The target is a sporulation initiation factor Spo0A C-terminal domain-containing protein from Eubacteriales: MISTDINYSPAAVRRLLLNLGATPRYIGFDYVIHAINLSMENSQYLLSVTKELYPDVAKKYHTTIYSVERDIRTVITAIWKRNPGLLSQIAGYPLEKKPTVGEFIAIMREYLLYHQETEHLQCPKESSFCSRNTARL

The starting binder is an antibody Fv: VH: DVQLKQSGPGLVQPSQSLSITCTVSGFSLSDRGIHWVRQSPGKGLEWLGVIRNLGEIKYNAAFISRLTISKDNSKSQVFFKMNSLQANDTGIYYCGRARLHTKIDYWGQGTSVTVSS VL: DIQMTQTTSSLSASLGDRVTISCRASQDIRNWLNWYQQKPDGTVKLLIYYASKLHSGVPSRFSGSGSGTDYSLTISNLEQEDIATYFCQQVYSKPYTFGGGTKLEIK

Modelled complex:
């Protein structure tokens, strides 16, 4: 990666989702974490969500493509109801409607790439990584 | 480290086309979008459009009929073509790297374009 | 389209001064506003995003404020390198329109 230190982790993805109002009580919580992690490793997943992303998540959790998509959508709906403004700030533009699963994962991936870049320059001096996620950007 | 280098003609005849190539280094076009902005004496800064990292293109509606933006990720190049130039299209044209979609954190050096009257 | 108005086109100030540049939107833009600095040589830099957030590497003497339709850029302790033209840009709705600019000169 061109950035000097990209140390995102499942914990960073998990914290971002918790800040947005998603919790582990949703069946899709772990599905969407894994989907985001796959897209961080290979951006081609975002071009082939139905053909590659959902099947690989479904394989890992021994479930169906339909359940993966539905249960991730349920998480996104919950986020949209609870924190639409924060989701827009994370996206970097005003969201006019609830994003699709593919759009949501793309938003999360892009934020994690750019947020880690900014955090590397500033976060170690302050407890700002999570604060920046919960503050208006 | 991050650079956006612009090429293209400086003098254009009326009704002709303008083509500018923005060649980027220090980042990948598959990760970042590129905005286009121009600056003219009569109209100041105008946002013209953006090509996003995954290939979506959005244009300013005032220019959509004569503006085409495209890219080649493997060559690290973004292409800007505007047709039917007139005198009021004279100005400096910039490409700029997107940061979280709507911020332009690095700007090219600008391409000065004069449409002879 | 959303019009962005910077009513002051030119300002003169002394080194060390505090300067405020205003920007007004024709409708509520909900803090979706950037500030840019254009140096005399044409070089452009992002200063502020989301109305008040300081871009990485920008000196802390720059700050942004406002909400709704009225926004401001403040430069405290003015330095020689701050000679530039300052532009606001709304990014609430396409097309992402700019203000007319405010040219800052040192007396």
């Amino acid at each position: 990666m061109i950035s000097t230190d990209i140390n995102y982790s499942p914990a960073a993805v998990r914290r971002l989702l918790l800040n947005l109002g998603a919790t582990p009580r949703y069946i899709g919580f772990d599905y969407v974490i894994h989907a985001i992690n796959l897209s961080m490793e290979n951006s081609q997943y975002l071009l082939s969500v139905t053909k590659e992303l959902y099947p690989d998540v479904a394989k890992k959790y021994h479930t169906t493509i339909y359940s993966v998509e539905r249960d991730i959508r349920t998480v996104i709906t919950a986020i949209w109801k609870r924190n639409p403004g924060l989701l827009s700030q994370i996206a970097g533009y005003p969201l006019e409607k609830k994003p699709t699963v593919g759009e949501f994962i793309a938003i999360m991936r892009e934020y994690l790439l750019y947020h880690q870049e900014t955090e590397h320059l500033q976060c170690p001096k302050e407890s700002s990584f999570c604060s920046r996620n919960t503050a208006r950007l | 480290d991050v650079q956006l280098k612009q090429s293209g003609p400086g003098l254009v005849q009326p009704s002709q086309s303008l083509s500018i190539t923005c060649t980027v280094s220090g980042f990948s076009l598959s990760d970042r979008g590129i905005h286009w902005v121009r600056q003219s004496p009569g109209k100041g800064l105008e946002w013209l459009g953006v090509i996003r990292n995954l290939g979506e293109i959005k244009y300013n509606a005032a220019f959509i009929s004569r503006l085409t933006i495209s890219k080649d990720n493997s060559k690290s190049q973004v292409f800007f073509k505007m047709n039917s130039l007139q005198a009021n299209d004279t100005g400096i044209y910039y490409c700029g790297r997107a940061r979280l979609h709507t911020k332009i954190d690095y700007w090219g050096q600008g391409t000065s374009v004069t449409v002879s009257s | 389209d959303i019009q962005m108005t910077q009513t002051t086109s030119s300002l003169s100030a002394s080194l060390g001064d505090r300067v405020t540049i205003s920007c007004r939107a024709s409708q509520d833009i909900r803090n979706w506003l950037n500030w840019y600095q254009q140096k005399p040589d044409g070089t452009v830099k992002l200063l502020i995003y989301y109305a008040s957030k300081l871009h990485s590497g920008v000196p802390s003497r720059f700050s942004g404020s406002g909400s709704g339709t009225d926004y401001s850029l403040t430069i405290s302790n003015l330095e020689q390198e701050d000679i530039a033209t300052y532009f606001c840009q709304q990014v609430y709705s396409k097309p992402y329109t700019f203000g007319g600019g405010t040219k800052l000169e040192i007396k």

The site spans target helices bearing L46, S88 to A91 and R109 to Y114, along with a loop containing G92, Y93 and P94. The heavy CDR-H3 loop lies in the middle, with the other heavy loops toward target R109 and L46, and the light chain toward target Q89 and P94. Binder residues are marked heavy or light and numbered sequentially along each chain, not by an antibody scheme. All structures and outcomes here are computed rather than measured. The best design at each point is called the parent sequence.

Q: Heavy G26, in CDR-H1, makes no consistent contact with the target. What does heavy G26D do?

A: The mutation is predicted to be deleterious. The aspartate finds no lasting partner either, so contacts do not explain the result. Glycine may allow a backbone shape that aspartate adopts less easily.

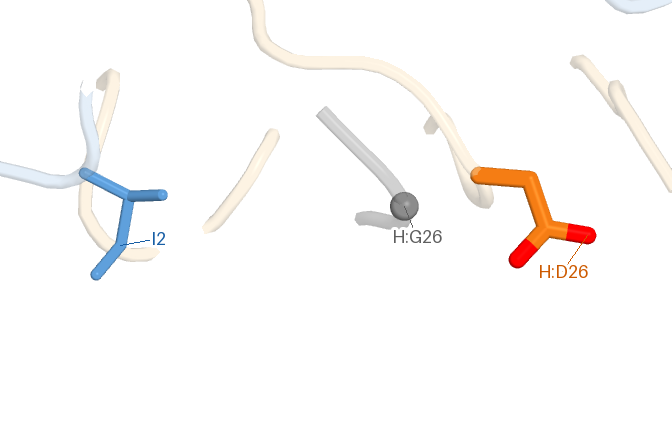
Heavy G26D is shown with target I2, with the old side chain in gray, the new one in orange and target residues in blue. Throughout, dashed lines are the polar contacts of just the one model drawn; the description keeps to bonds found in a majority of the models.

Q: Heavy R32, also in CDR-H1, rests against target Y114. How does an aromatic replacement, heavy R32W, fare?

A: It is strongly disfavored by the calculation, which can no longer place the antibody reliably. Tryptophan can stack with tyrosine, but this position may depend on arginine's flexible reach or its positive charge.

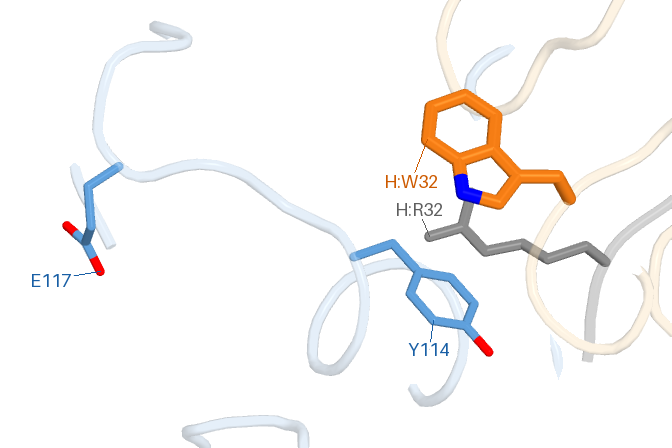
Heavy R32W is shown with target Y114 and E117.

Q: In CDR-H1, heavy F27 has no stable target contact, while heavy D31 forms a salt bridge with target R109 and a backbone hydrogen bond to target Y114. Heavy L54, in CDR-H2, lies against target L46. What follows from heavy F27G/D31W/L54A?

A: This variant is predicted to be highly deleterious, and no dependable binding arrangement emerges. It removes a ring that may support the loop, gives up a charge pair and shortens a hydrophobic side chain. Any of these could contribute, and their effects cannot be separated.

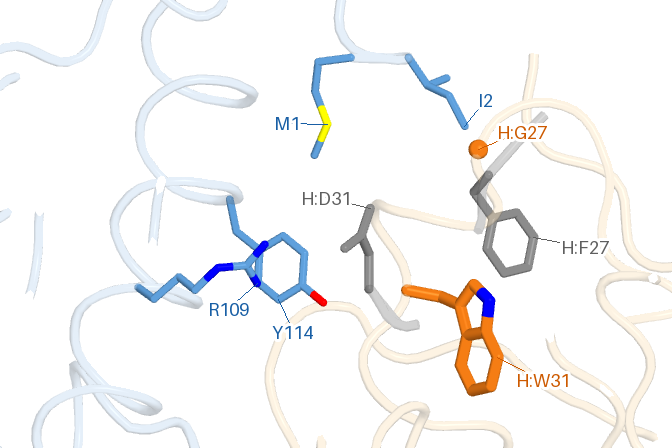
Heavy F27G and D31W are overlaid on the parent sequence's pose, with target M1, I2, R109 and Y114.

Q: Heavy L100, in CDR-H3, nestles among target E110, Y111 and Y114. What happens with heavy L100Y?

A: The calculation strongly disfavors it and leaves the antibody's position uncertain. A plausible reading is that a space suited to leucine poorly accommodates a longer, rigid ring tipped with a polar hydroxyl.

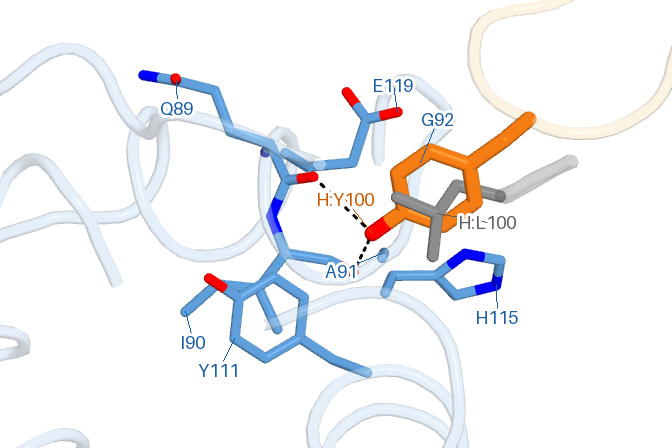
Heavy L100Y appears with target residues including I90, A91, G92 and Y111.

Q: Heavy N53, in CDR-H2, only grazes target E110, and light S56, in CDR-L2, has no regular partner. Heavy L100 still sits against target E110, Y111 and Y114. What about heavy N53R/L100I with light S56K?

A: The combination is predicted to be severely deleterious. There is no trustworthy pose from which to read contacts. Isoleucine branches closer to the backbone than leucine and may fit differently, but the added positive charges could also be responsible.

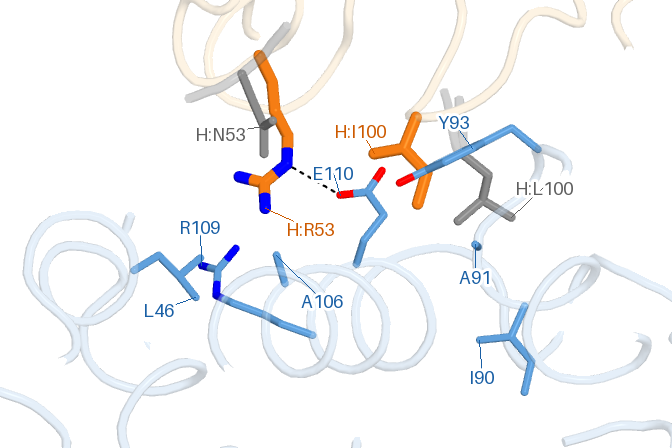
Heavy N53R/L100I appears with target residues including L46, A91, R109 and E110.

Q: Heavy R32E reverses the charge of the arginine lying against target Y114. What is the effect?

A: It is heavily disfavored, and the calculation settles on no clear complex. Neither glutamate nor tryptophan stands in for arginine, which suggests that a long, positively charged side chain matters here.

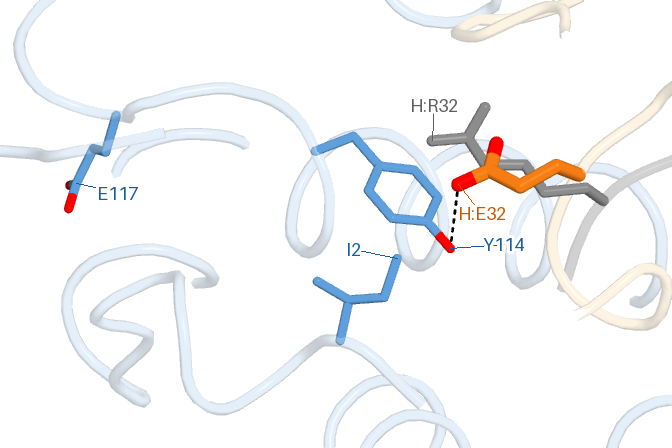
Heavy R32E is shown with target I2, Y114 and E117.

Q: Heavy L54 meets target L46, leucine against leucine. How does heavy L54Y compare?

A: The mutation is predicted to be deleterious. The tyrosine holds no consistent target contact, although light S56 now touches target Q116 elsewhere. Losing the small hydrophobic contact with target L46 is a likely cost.

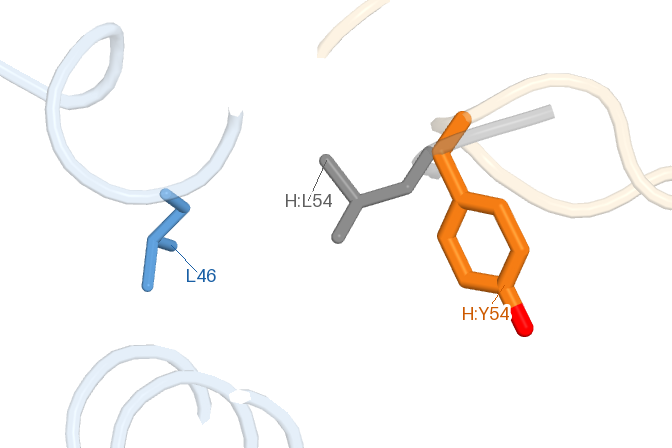
Heavy L54Y is shown with target L46.

Q: Heavy L100F puts a ring without a hydroxyl where leucine contacts target E110, Y111 and Y114. Where does that leave the design?

A: The calculation disfavors it, though less than tyrosine, so the starting design remains the parent sequence. The antibody shifts, and the ring contacts target I90, A91, G92, E110 and Y111 but leaves target Y114. Heavy H101 gains a hydrogen bond to the backbone of target A91 and packing against target G92. The larger ring seems to fit only by moving the interface, and the new contacts apparently do not compensate.

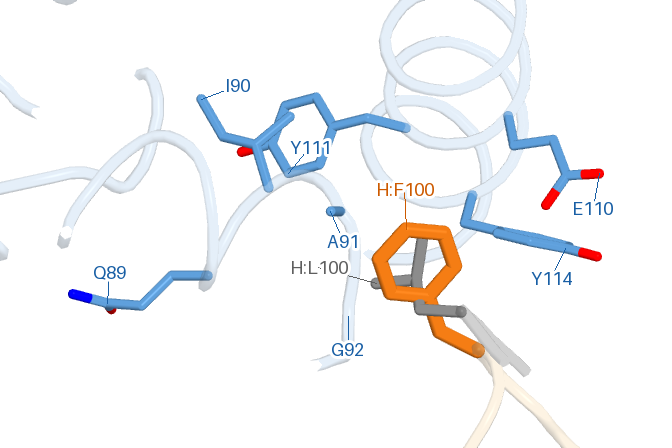
Heavy L100F appears with target residues including I90, A91, G92, E110, Y111 and Y114.

Q: Heavy D31 pairs with target R109 and has a backbone hydrogen bond to target Y114, while light Y92, in CDR-L3, leans on target P94. What comes of heavy D31N with light Y92A?

A: This variant is predicted to be beneficial and becomes the parent sequence. In an adjusted pose, heavy N31 hydrogen-bonds to target R109 and lies against target L113. Light A92 only brushes target P94, and light R30 gains a salt bridge with target E96. Trimming the tyrosine may let the light chain settle differently while asparagine preserves a polar link, but neither mutation can be credited alone.

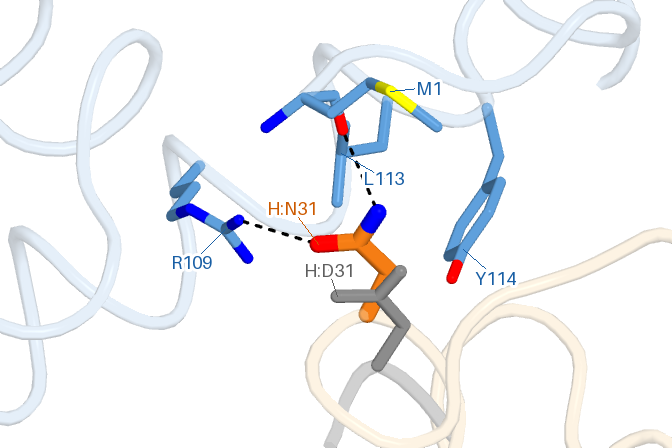
Heavy D31N is shown with target M1, R109, L113 and Y114.

Q: Light V91, in CDR-L3, makes only glancing contact with target P94. What does light V91M bring?

A: A large deleterious effect is predicted. Methionine still hardly reaches target P94, but the antibody moves. Heavy N31 gains a hydrogen bond to target Y114, heavy R99 meets target Q116, and heavy H101 presses against target E110. These gains do not explain the outcome. Perhaps the compact valine helps support the neighboring loops.

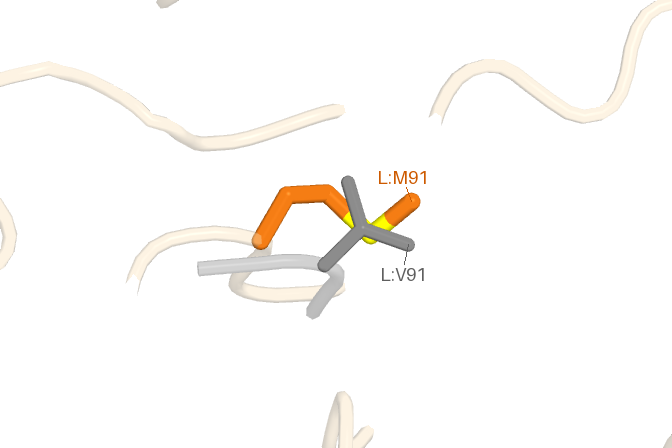
Light V91M is shown, with no target residue near enough to draw.

Q: Light S56 now just skims target E117. How does the calculation respond to light S56D?

A: The mutation is predicted to be neutral and is not kept. The pose changes, and the aspartate makes only marginal contact with target Q116. This peripheral position probably contributes little with either side chain.

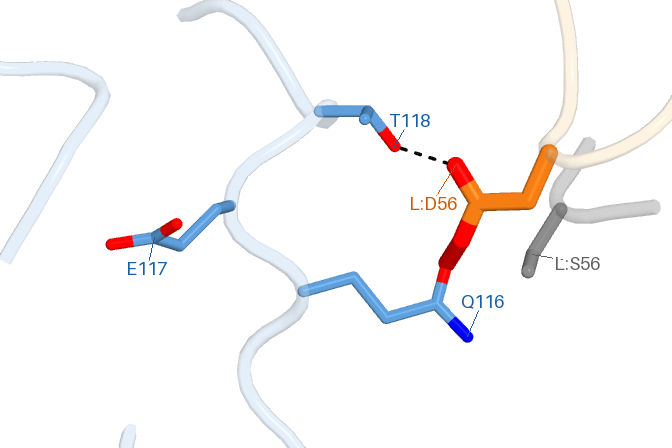
Light S56D is shown with target Q116, E117 and T118.

Q: Heavy R99, in CDR-H3, lies against target Y114 and forms a salt bridge with target E117. Light Y50, in CDR-L2, rests on target Q89. What happens with heavy R99Y and light Y50S together?

A: The calculation has no clear preference, so the parent sequence stays. Heavy Y99 keeps the contact with target Y114 without the salt bridge, light S50 loses its hold on the target, and heavy L54 picks up target L47. The lost interactions may be dispensable, or gains and losses may cancel.

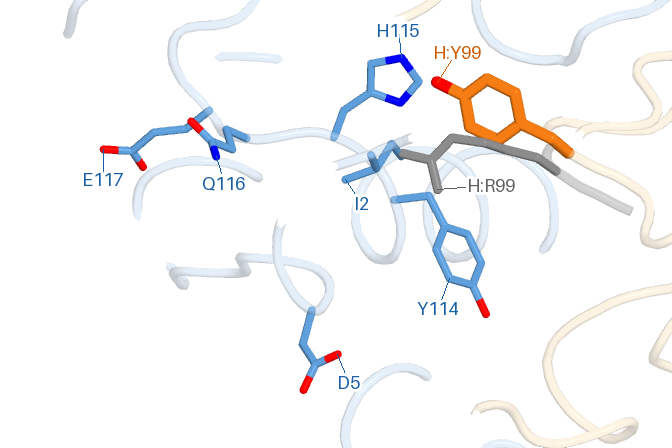
Heavy R99Y appears with target residues including Y114, Q116 and E117.

Q: Heavy S30, in CDR-H1, grazes target R109, and heavy K58, in CDR-H2, has no lasting contact. Heavy H101, in CDR-H3, sits against target Y93 and hydrogen-bonds to target E110 through both backbone and side chain. What results from heavy S30T/K58Y/H101F?

A: The variant is favored by the calculation, and all three mutations enter the parent sequence. Heavy T30 only brushes target S43 and R109, and heavy Y58 finds no stable partner. Heavy F101 gives up the side-chain hydrogen bond but retains the packing and the backbone bond, while the heavy L100 backbone gains its own bond to target E110. Phenylalanine may suit the aromatic surface of target Y93 better than histidine does, though its contribution is not isolated.

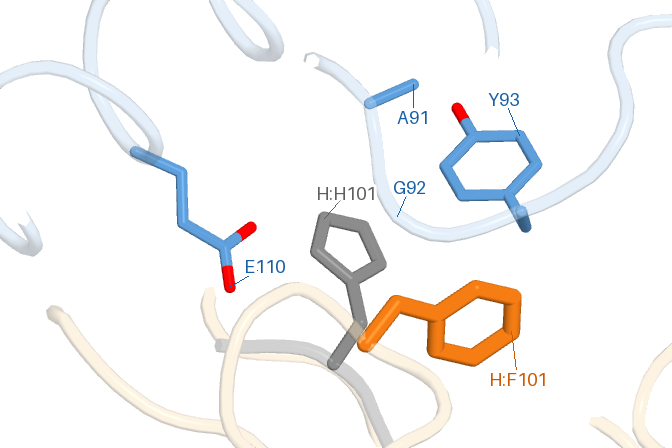
Heavy H101F is shown with target A91, G92, Y93 and E110.

Q: In this parent sequence, heavy R99 simply rests on target Y114. What does heavy R99P do?

A: It is predicted to be beneficial and is carried forward. Proline keeps the contact with target Y114 as the antibody repositions. Heavy L100 gains packing against target A91 and G92 but loses its backbone bond to target E110, and heavy D105 comes close to the like-charged target E117. Proline restricts the backbone, so it may hold CDR-H3 in a shape whose packing outweighs those costs.

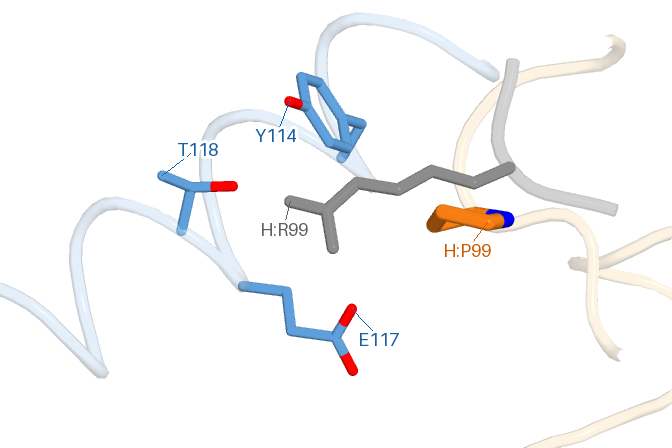
Heavy R99P is shown with target Y114, E117 and T118.

Q: Heavy R32 now lies along target L113, hydrogen-bonds to its backbone and forms a salt bridge with target E117. How does heavy R32N fare?

A: The calculation strongly disfavors it, and the parent sequence is unchanged. Asparagine makes no consistent contact, and the pose shifts, separating heavy D105 from target E117. Relieving that repulsion apparently cannot repay the lost interactions. As with tryptophan and glutamate, the likely problem is the absence of arginine's combined length and positive charge.

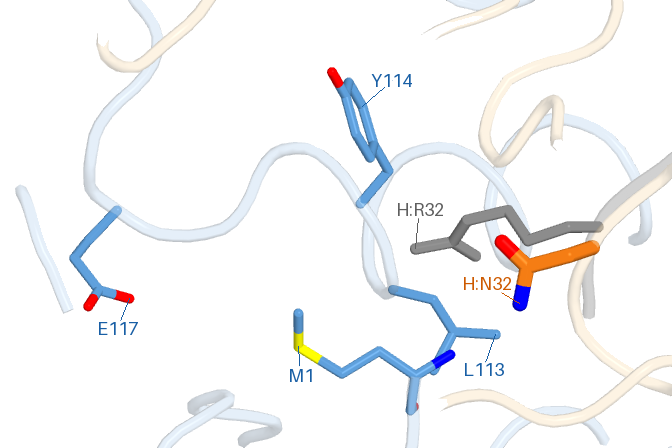
Heavy R32N is shown with target M1, L113, Y114 and E117.

The best design overall carries heavy S30T/D31N/K58Y/R99P/H101F and light Y92A. The calculation favors it strongly over the start and predicts its interface with confidence.

Its sequence is: VH: DVQLKQSGPGLVQPSQSLSITCTVSGFSLTNRGIHWVRQSPGKGLEWLGVIRNLGEIYYNAAFISRLTISKDNSKSQVFFKMNSLQANDTGIYYCGRAPLFTKIDYWGQGTSVTVSS VL: DIQMTQTTSSLSASLGDRVTISCRASQDIRNWLNWYQQKPDGTVKLLIYYASKLHSGVPSRFSGSGSGTDYSLTISNLEQEDIATYFCQQVASKPYTFGGGTKLEIK

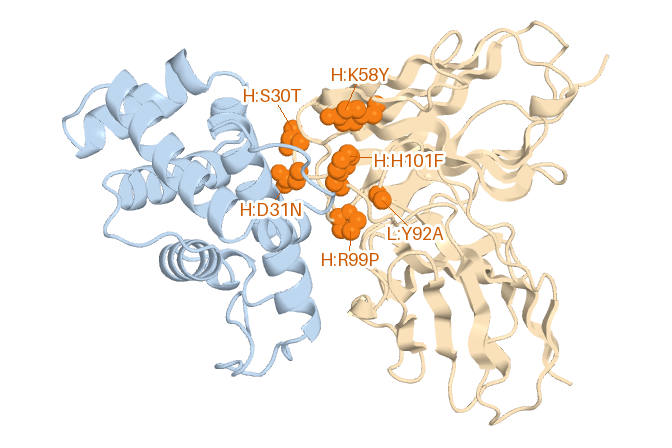
The final complex is shown with the target in pale blue, the binder in pale orange and the side chains that differ from the start as orange spheres.

Against this target, the predictions favor a closely fitted, largely hydrophobic CDR-H3 tip. That means proline at heavy 99 against target Y114, and leucine at heavy 100 among target A91, G92, E110, Y111 and Y114. An aromatic ring at heavy 101 meets target Y93, and heavy T102 hydrogen-bonds to the backbone of target G92. On the flanks, light W32 covers the target loop around P94, and a leucine at heavy 54 meets target L46.

Around this center, the predictions favor complementary polar groups, above all arginine at heavy 32, facing target L113 and E117. Neutral asparagine at heavy 31 suffices for target R109, at least alongside a small residue at light 92. The modelled interface also pairs heavy R52, heavy R97 and light R30 with target E110, E117 and E96, respectively, although these arginines, like heavy T102 and light W32, are untested by mutation.

The predictions argue against replacing heavy R32, putting an aromatic ring at heavy 100 or tyrosine at heavy 54, and assuming that residues with little target contact, such as heavy G26 and light V91, are free to change.